Substitutions in a nanobody against Cryptosporidium acylphosphatase

Target, acylphosphatase from Cryptosporidium: MLRCEFEVFGKVQGVSFRKYTFLKANELDIFGWCKNTSSGTVIGELEGDEDSVLKMIDFLKKEGSPGSVINKCVVSNSQTVTEHVFDSFRIKM

Starting nanobody (numbered sequentially along the chain): QVQLQESGGGLVQPGGSLRLSCAASGTPLSTDFNGWYRQAPGKERELVASIFPDGTTIYAESVEGRFTISRDNVKNTLYLQMNSLKPEDTAMYYCRDGRHGSWGQGTQVTVSS

This is the structural model for those sequences.
Amino acid sequence: MLRCEFEVFGKVQGVSFRKYTFLKANELDIFGWCKNTSSGTVIGELEGDEDSVLKMIDFLKKEGSPGSVINKCVVSNSQTVTEHVFDSFRIKM
Amino acid sequence: QVQLQESGGGLVQPGGSLRLSCAASGTPLSTDFNGWYRQAPGKERELVASIFPDGTTIYAESVEGRFTISRDNVKNTLYLQMNSLKPEDTAMYYCRDGRHGSWGQGTQVTVSS
Repeated sequence: MLRCEFEVFGKVQGVSFRKYTFLKANELDIFGWCKNTSSGTVIGELEGDEDSVLKMIDFLKKEGSPGSVINKCVVSNSQTVTEHVFDSFRIKM
Repeated sequence: QVQLQESGGGLVQPGGSLRLSCAASGTPLSTDFNGWYRQAPGKERELVASIFPDGTTIYAESVEGRFTISRDNVKNTLYLQMNSLKPEDTAMYYCRDGRHGSWGQGTQVTVSS
């Protein structure tokens, strides 16, 4: 399994971006979380099967929510893990 | 382990209606996310309808205006009202709780003339 962190820049707040991220994570069986920042970005963590995490990152880089505009997605702190630290995917406030 | 039980599927003619139910067993549904997904033979699982704690609903474009998701927290039950059913709605339907990471057996909906 893979765990990593992300930050998405662009028009990504007030456009249901976190909700669509959550819905996509459920389709891919990804655990973790996402939240809005005071800087206008969306951050979070992804945990799951490597192929699924790569698909989730692709979603965050290229698709997002219908009203969003994604300028970039920074992925950091990637590590191989043997078991889940998270038990679901959550939207943090 | 079993958390959610889907029911209410069946065989129906195009234009018909069904109401799906999802009851939690052993663990109550939360006021977190709840949703319905579906998978047709040979296709990937897809979102159908979702309801978030703030009451926001999000539907797949193909079902918007025809399907309605609702939740009864007292009865611990999630519903999907499906109207104006079409053959392309034929699939196994699954409910999902945001706190649980597994899928149930689902309920089959078949729309056939």

All structures and binding effects described here were computed, and none has been checked by experiment.

Round 1. G101->K placed a long, positively charged side chain in the binder's CDR3, where glycine had only grazed the target's D29, F31 and D87. The models suggested that this substitution would leave binding about the same. The lysine rested against D87, but no salt bridge appeared despite their opposite charges. The starting design remained the parent sequence.

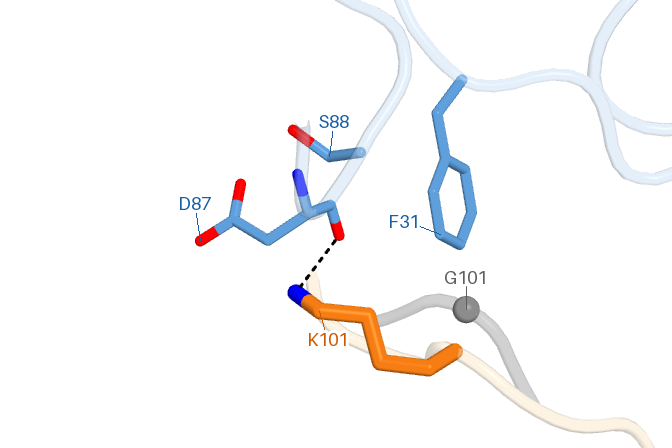
G101->K near target F31, D87 and S88, with the old side chain in gray, the new one in orange and target residues in blue. These views use one predicted model apiece and draw its polar contacts as dashes; only those that persist from model to model count as bonds in the text.

Round 2. I58->L exchanged one hydrophobic isomer for another in CDR2, where isoleucine lay against the target's helical residues K19, Y20 and L23. The predicted effect on binding, judged against the parent sequence, was a large reduction. No reliable pose emerged, and I58 stayed. Leucine branches one carbon farther from the backbone than isoleucine does, so the site may be sensitive to shape as well as hydrophobicity.

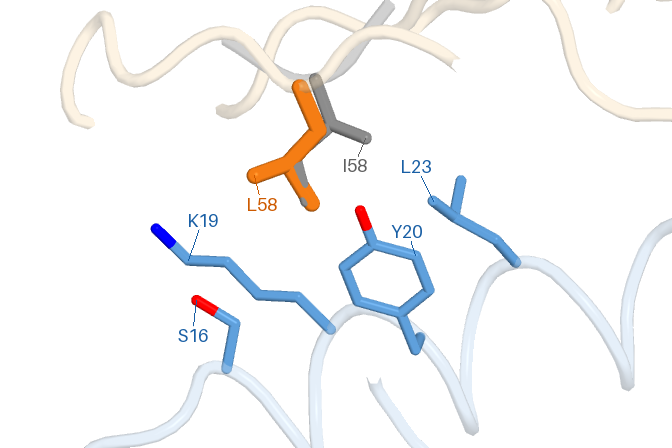
I58->L beside target S16, K19, Y20 and L23.

Round 3. D32->A removed a negative charge from CDR1, at a residue that had no consistent contact with the target. After this substitution, the binder showed a steep loss in predicted affinity and could not be placed with confidence. The parent's contacts did not explain this. Aspartate may have supported the loop's shape or a longer-range attraction, and it was retained.

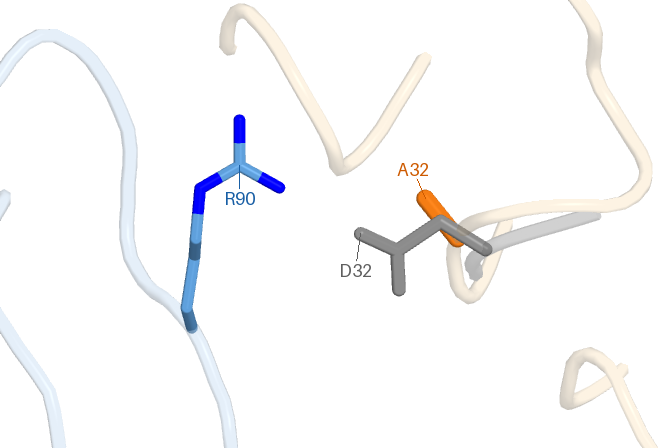
D32->A near target R90, overlaid on the parent's pose.

Round 4. F52->Y added a hydroxyl to a CDR2 ring that sat against the target's K19, F22 and L23. If this change were made, the models indicated, binding would be severely compromised. The variant had no dependable binding mode and was dropped. A hydroxyl in such a largely nonpolar patch might crowd its neighbors or give up water without finding a hydrogen-bond partner.

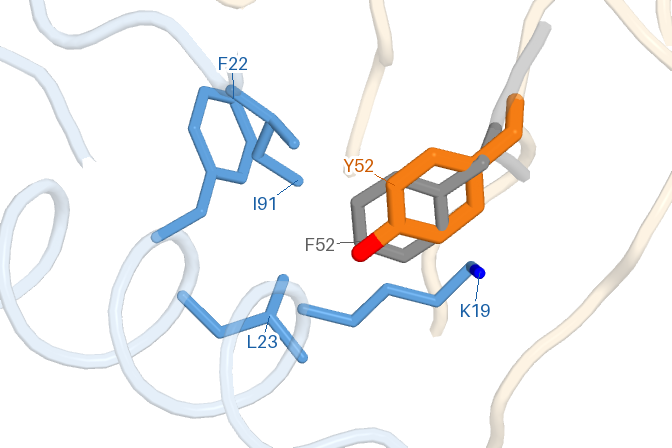
F52->Y among target K19, F22, L23 and I91, overlaid on the parent's pose.

Round 5. S50->K lengthened a small CDR2 residue that made only glancing contact with the target's L23. Relative to the parent sequence, the computed effect was a sharp reduction in binding. The complex became uncertain, so serine stayed. Lysine probably brought too much bulk and charge next to L23, which the binder's F33, L47, F52 and I58 already surrounded.

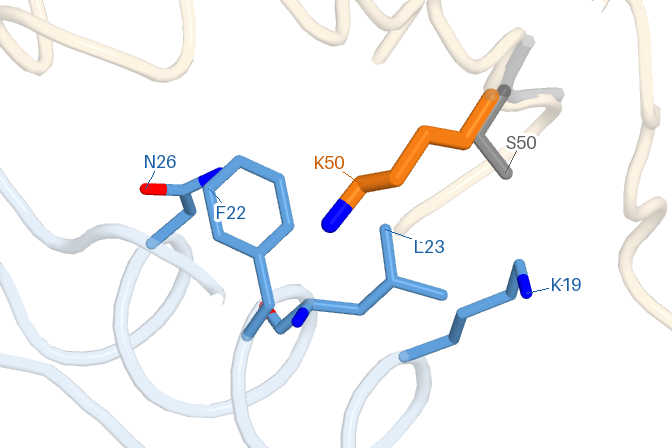
S50->K near target K19, F22, L23 and N26, overlaid on the parent's pose.

Round 6. T56->Y put a large aromatic ring in CDR2 in place of a threonine that leaned on the target's K19. Afterward, the binder was expected to have much lower affinity than the parent sequence. No convincing pose was found, and T56 was kept. The ring may have been too large for the space around K19, whose salt bridge to the binder's D54 lay close by.

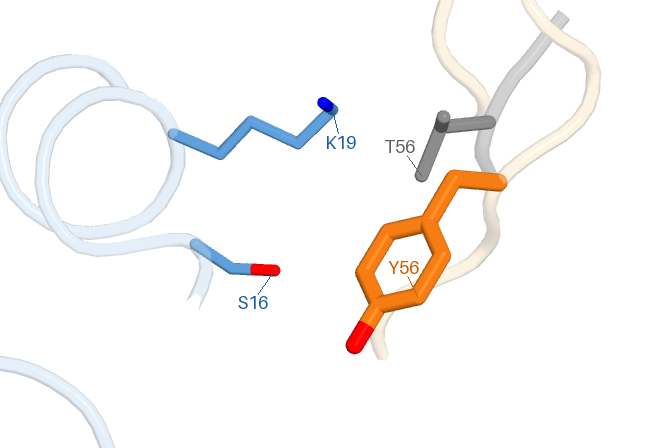
T56->Y beside target S16 and K19.

Round 7. I58->R replaced the isoleucine touching the target's K19, Y20 and L23 with a long, positively charged residue. With this substitution, binding would probably be badly impaired. The modeled complex was unreliable, and the parent sequence stood. Repulsion from K19 might have contributed, but uncharged leucine had also fared poorly, making the loss of isoleucine's particular fit the simpler explanation.

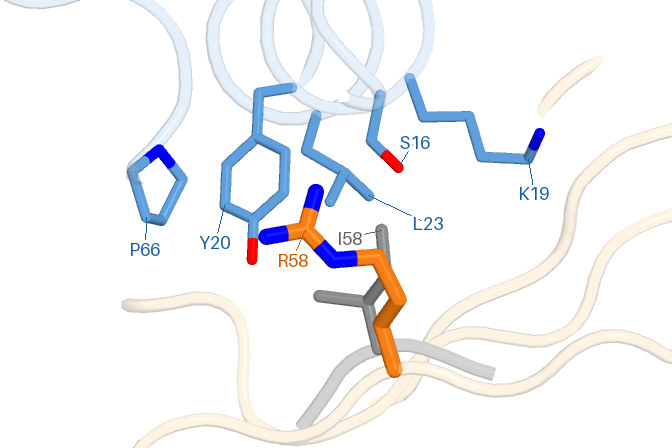
I58->R near target S16, K19, Y20, L23 and P66, overlaid on the parent's pose.

Round 8. F33->Y added a hydroxyl to the CDR1 ring that rested on the target's F22 and L23. Its predicted effect on binding was an improvement, and the variant became the parent sequence. Tyrosine kept both contacts, while the binder's framework residue Y37 lost its hydrogen bond to the backbone of target L23. No new bond accounted for the gain, although the lost one hinted that the interface had settled slightly differently.

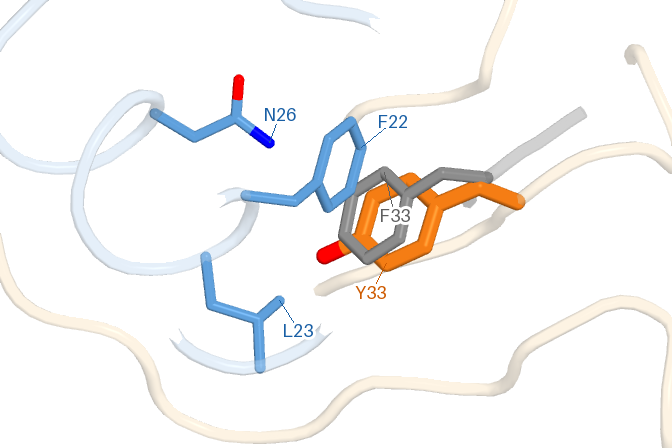
F33->Y beside target F22, L23 and N26.

Round 9. R96->M removed a positive charge from CDR3. This arginine had formed a salt bridge with the target's D29 in the starting design, but in the current parent it lay against N26 and hydrogen-bonded to it. After the substitution, modeled affinity fell far below that of the parent sequence. No trustworthy pose remained, and R96 was retained. Methionine is also long and flexible, but its side chain cannot donate hydrogen bonds, which this polar part of the target may have favored.

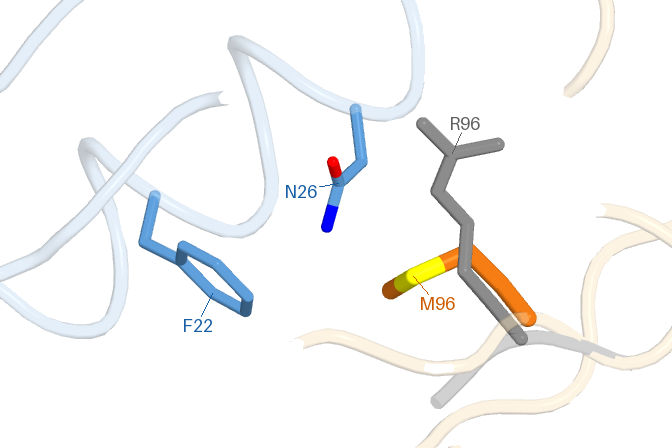
R96->M near target F22 and N26, overlaid on the parent's pose.

Round 10. G101->S added a small polar side chain to CDR3, where glycine now had no lasting contact with the target. The calculations indicated that this change would greatly improve binding, and it was carried forward alongside Y33. Serine only brushed the target's loop residues F31 and D87, which seemed too little to explain so large a gain. Being less flexible than glycine, it may have steadied CDR3 without demanding much room.

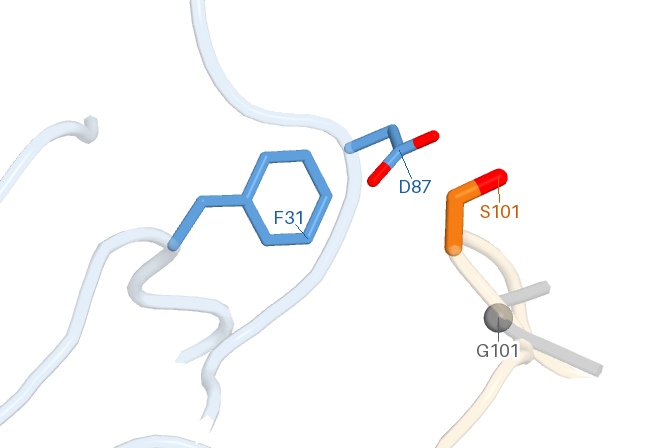
G101->S beside target F31 and D87.

Round 11. I58->E introduced a negative charge at the CDR2 position that contacted the target's K19, Y20 and L23. Judged against the parent sequence, the effect was a large drop in predicted binding. The variant lacked a credible pose and was set aside, even though glutamate could in principle pair with K19. Together with leucine and arginine, it suggested that neither charge nor hydrophobicity alone could stand in for isoleucine's shape.

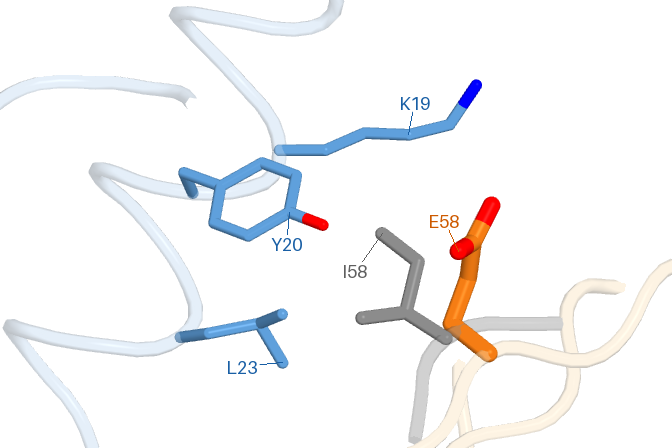
I58->E near target K19, Y20 and L23, overlaid on the parent's pose.

Round 12. F52->I traded the CDR2 ring lying on the target's K19, F22 and L23 for a smaller, branched hydrophobic side chain. The resulting binder showed a heavy loss in computed affinity. Its position on the target was uncertain, and F52 stayed. Since tyrosine had also scored poorly, the patch appeared to favor a side chain that was both flat and entirely nonpolar.

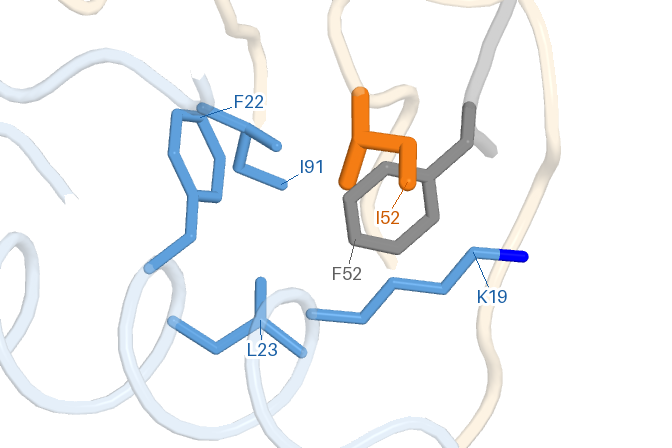
F52->I among target K19, F22, L23 and I91.

Round 13. S101->L placed a larger, hydrophobic residue in CDR3, where serine lightly touched the target's F31 and D87. Were this substitution made, binding would probably be much weaker. Leucine pressed against D87, and the binder's R96 gained a hydrogen bond to target N26, so added contacts were no guarantee of a better prediction. A nonpolar group was likely a poor neighbor for the charged D87. The parent sequence kept serine.

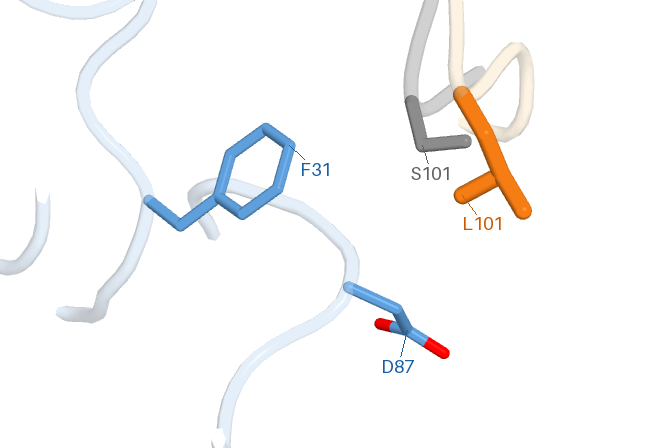
S101->L beside target F31 and D87.

Round 14. D32->Y put an aromatic ring in place of the CDR1 aspartate, which in the current parent formed a salt bridge with the target's R90. The modeled effect on binding was a large reduction. No pose could be assigned with confidence, and D32 was kept. Both alanine and tyrosine removed the negative charge, suggesting that it mattered, although alanine had been costly even when the parent showed no steady bridge.

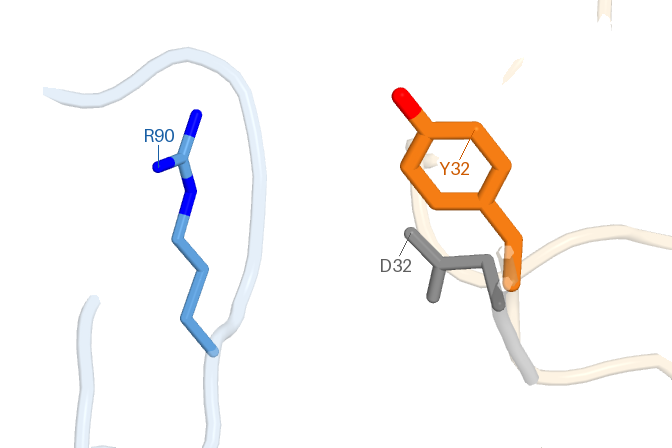
D32->Y near target R90.

Round 15. Y33->F removed the hydroxyl from the CDR1 ring contacting the target's F22 and L23, restoring the original residue while keeping S101. After this reversal, predicted affinity was far lower than for the parent sequence, which was retained. Phenylalanine touched the same two residues, and the binder's R96 came to rest against target N26. These contacts did not explain the loss, but the comparison showed that the models favored tyrosine with either glycine or serine at position 101.

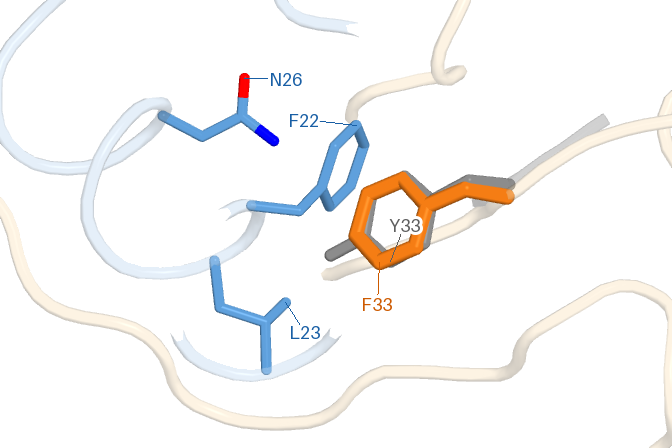
Y33->F beside target F22, L23 and N26.

Round 16. S101->K brought lysine back to CDR3, this time replacing the serine that skimmed the target's F31 and D87. With this change, binding was expected to be weaker, and serine stayed. Lysine again lay against D87 without a salt bridge. It had roughly matched glycine in round 1, but here it faced a parent predicted to be stronger. Across all the variants, a small polar side chain seemed to suit this position best.

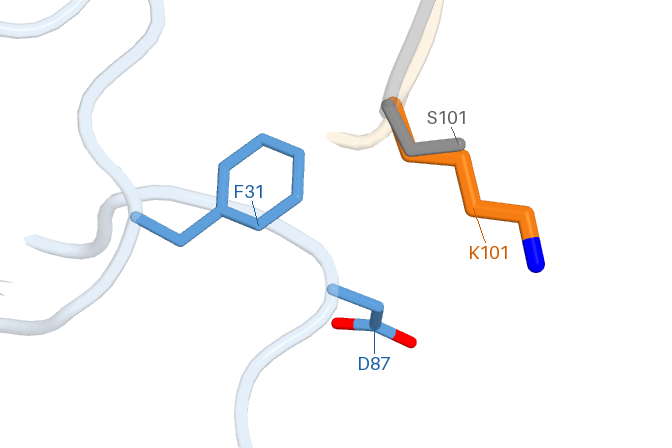
S101->K beside target F31 and D87.

The best design was the one from round 10, carrying F33->Y and G101->S. It had a confidently modeled interface and was predicted to bind far better than the starting nanobody.

Final sequence: QVQLQESGGGLVQPGGSLRLSCAASGTPLSTDYNGWYRQAPGKERELVASIFPDGTTIYAESVEGRFTISRDNVKNTLYLQMNSLKPEDTAMYYCRDGRHSSWGQGTQVTVSS

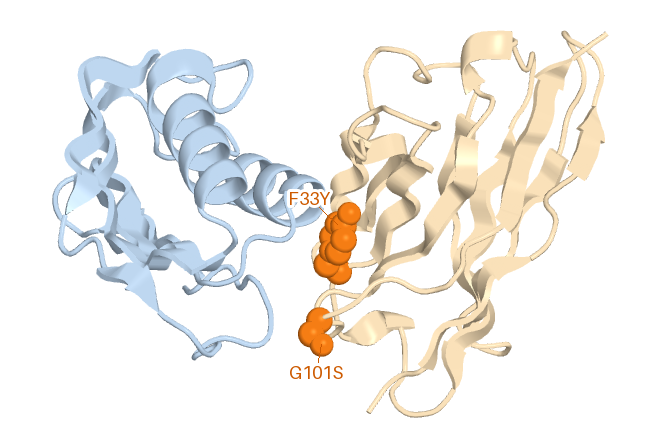
The whole final complex, with the target in pale blue, the binder in pale orange and the side chains that differ from the start as orange spheres.

Against this target, the predictions favored a closely fitted cover over the helical patch of K19, Y20, F22 and L23. On the binder, that meant tyrosine at 33, phenylalanine at 52 and isoleucine at 58, with the small S50 and T56 alongside. An added hydroxyl helped at 33 and hurt at 52, so two rings touching the same target residues had different needs.

Charged and polar contacts surrounded that patch. The binder's D32, E44, R45 and D54 formed salt bridges with the target's R90, K55, D29 and K19, respectively. In the binder's framework, Y37 hydrogen-bonded to target N26, W103 did so to D29, and L47 lay against L23 and E27, with a backbone hydrogen bond to the latter. The backbone of G98 in CDR3 bonded to target R90. Of the residues making these contacts, only D32 was varied, so the importance of the others was inferred from the model alone.

In CDR3, the predictions favored serine at 101 and arginine over methionine at 96, although neither made a firm target contact in the final model. They argued against long or bulky side chains at 50, 56 and 101, against removing the charge at 32 or 96, and against even conservative substitutions at 52 and 58.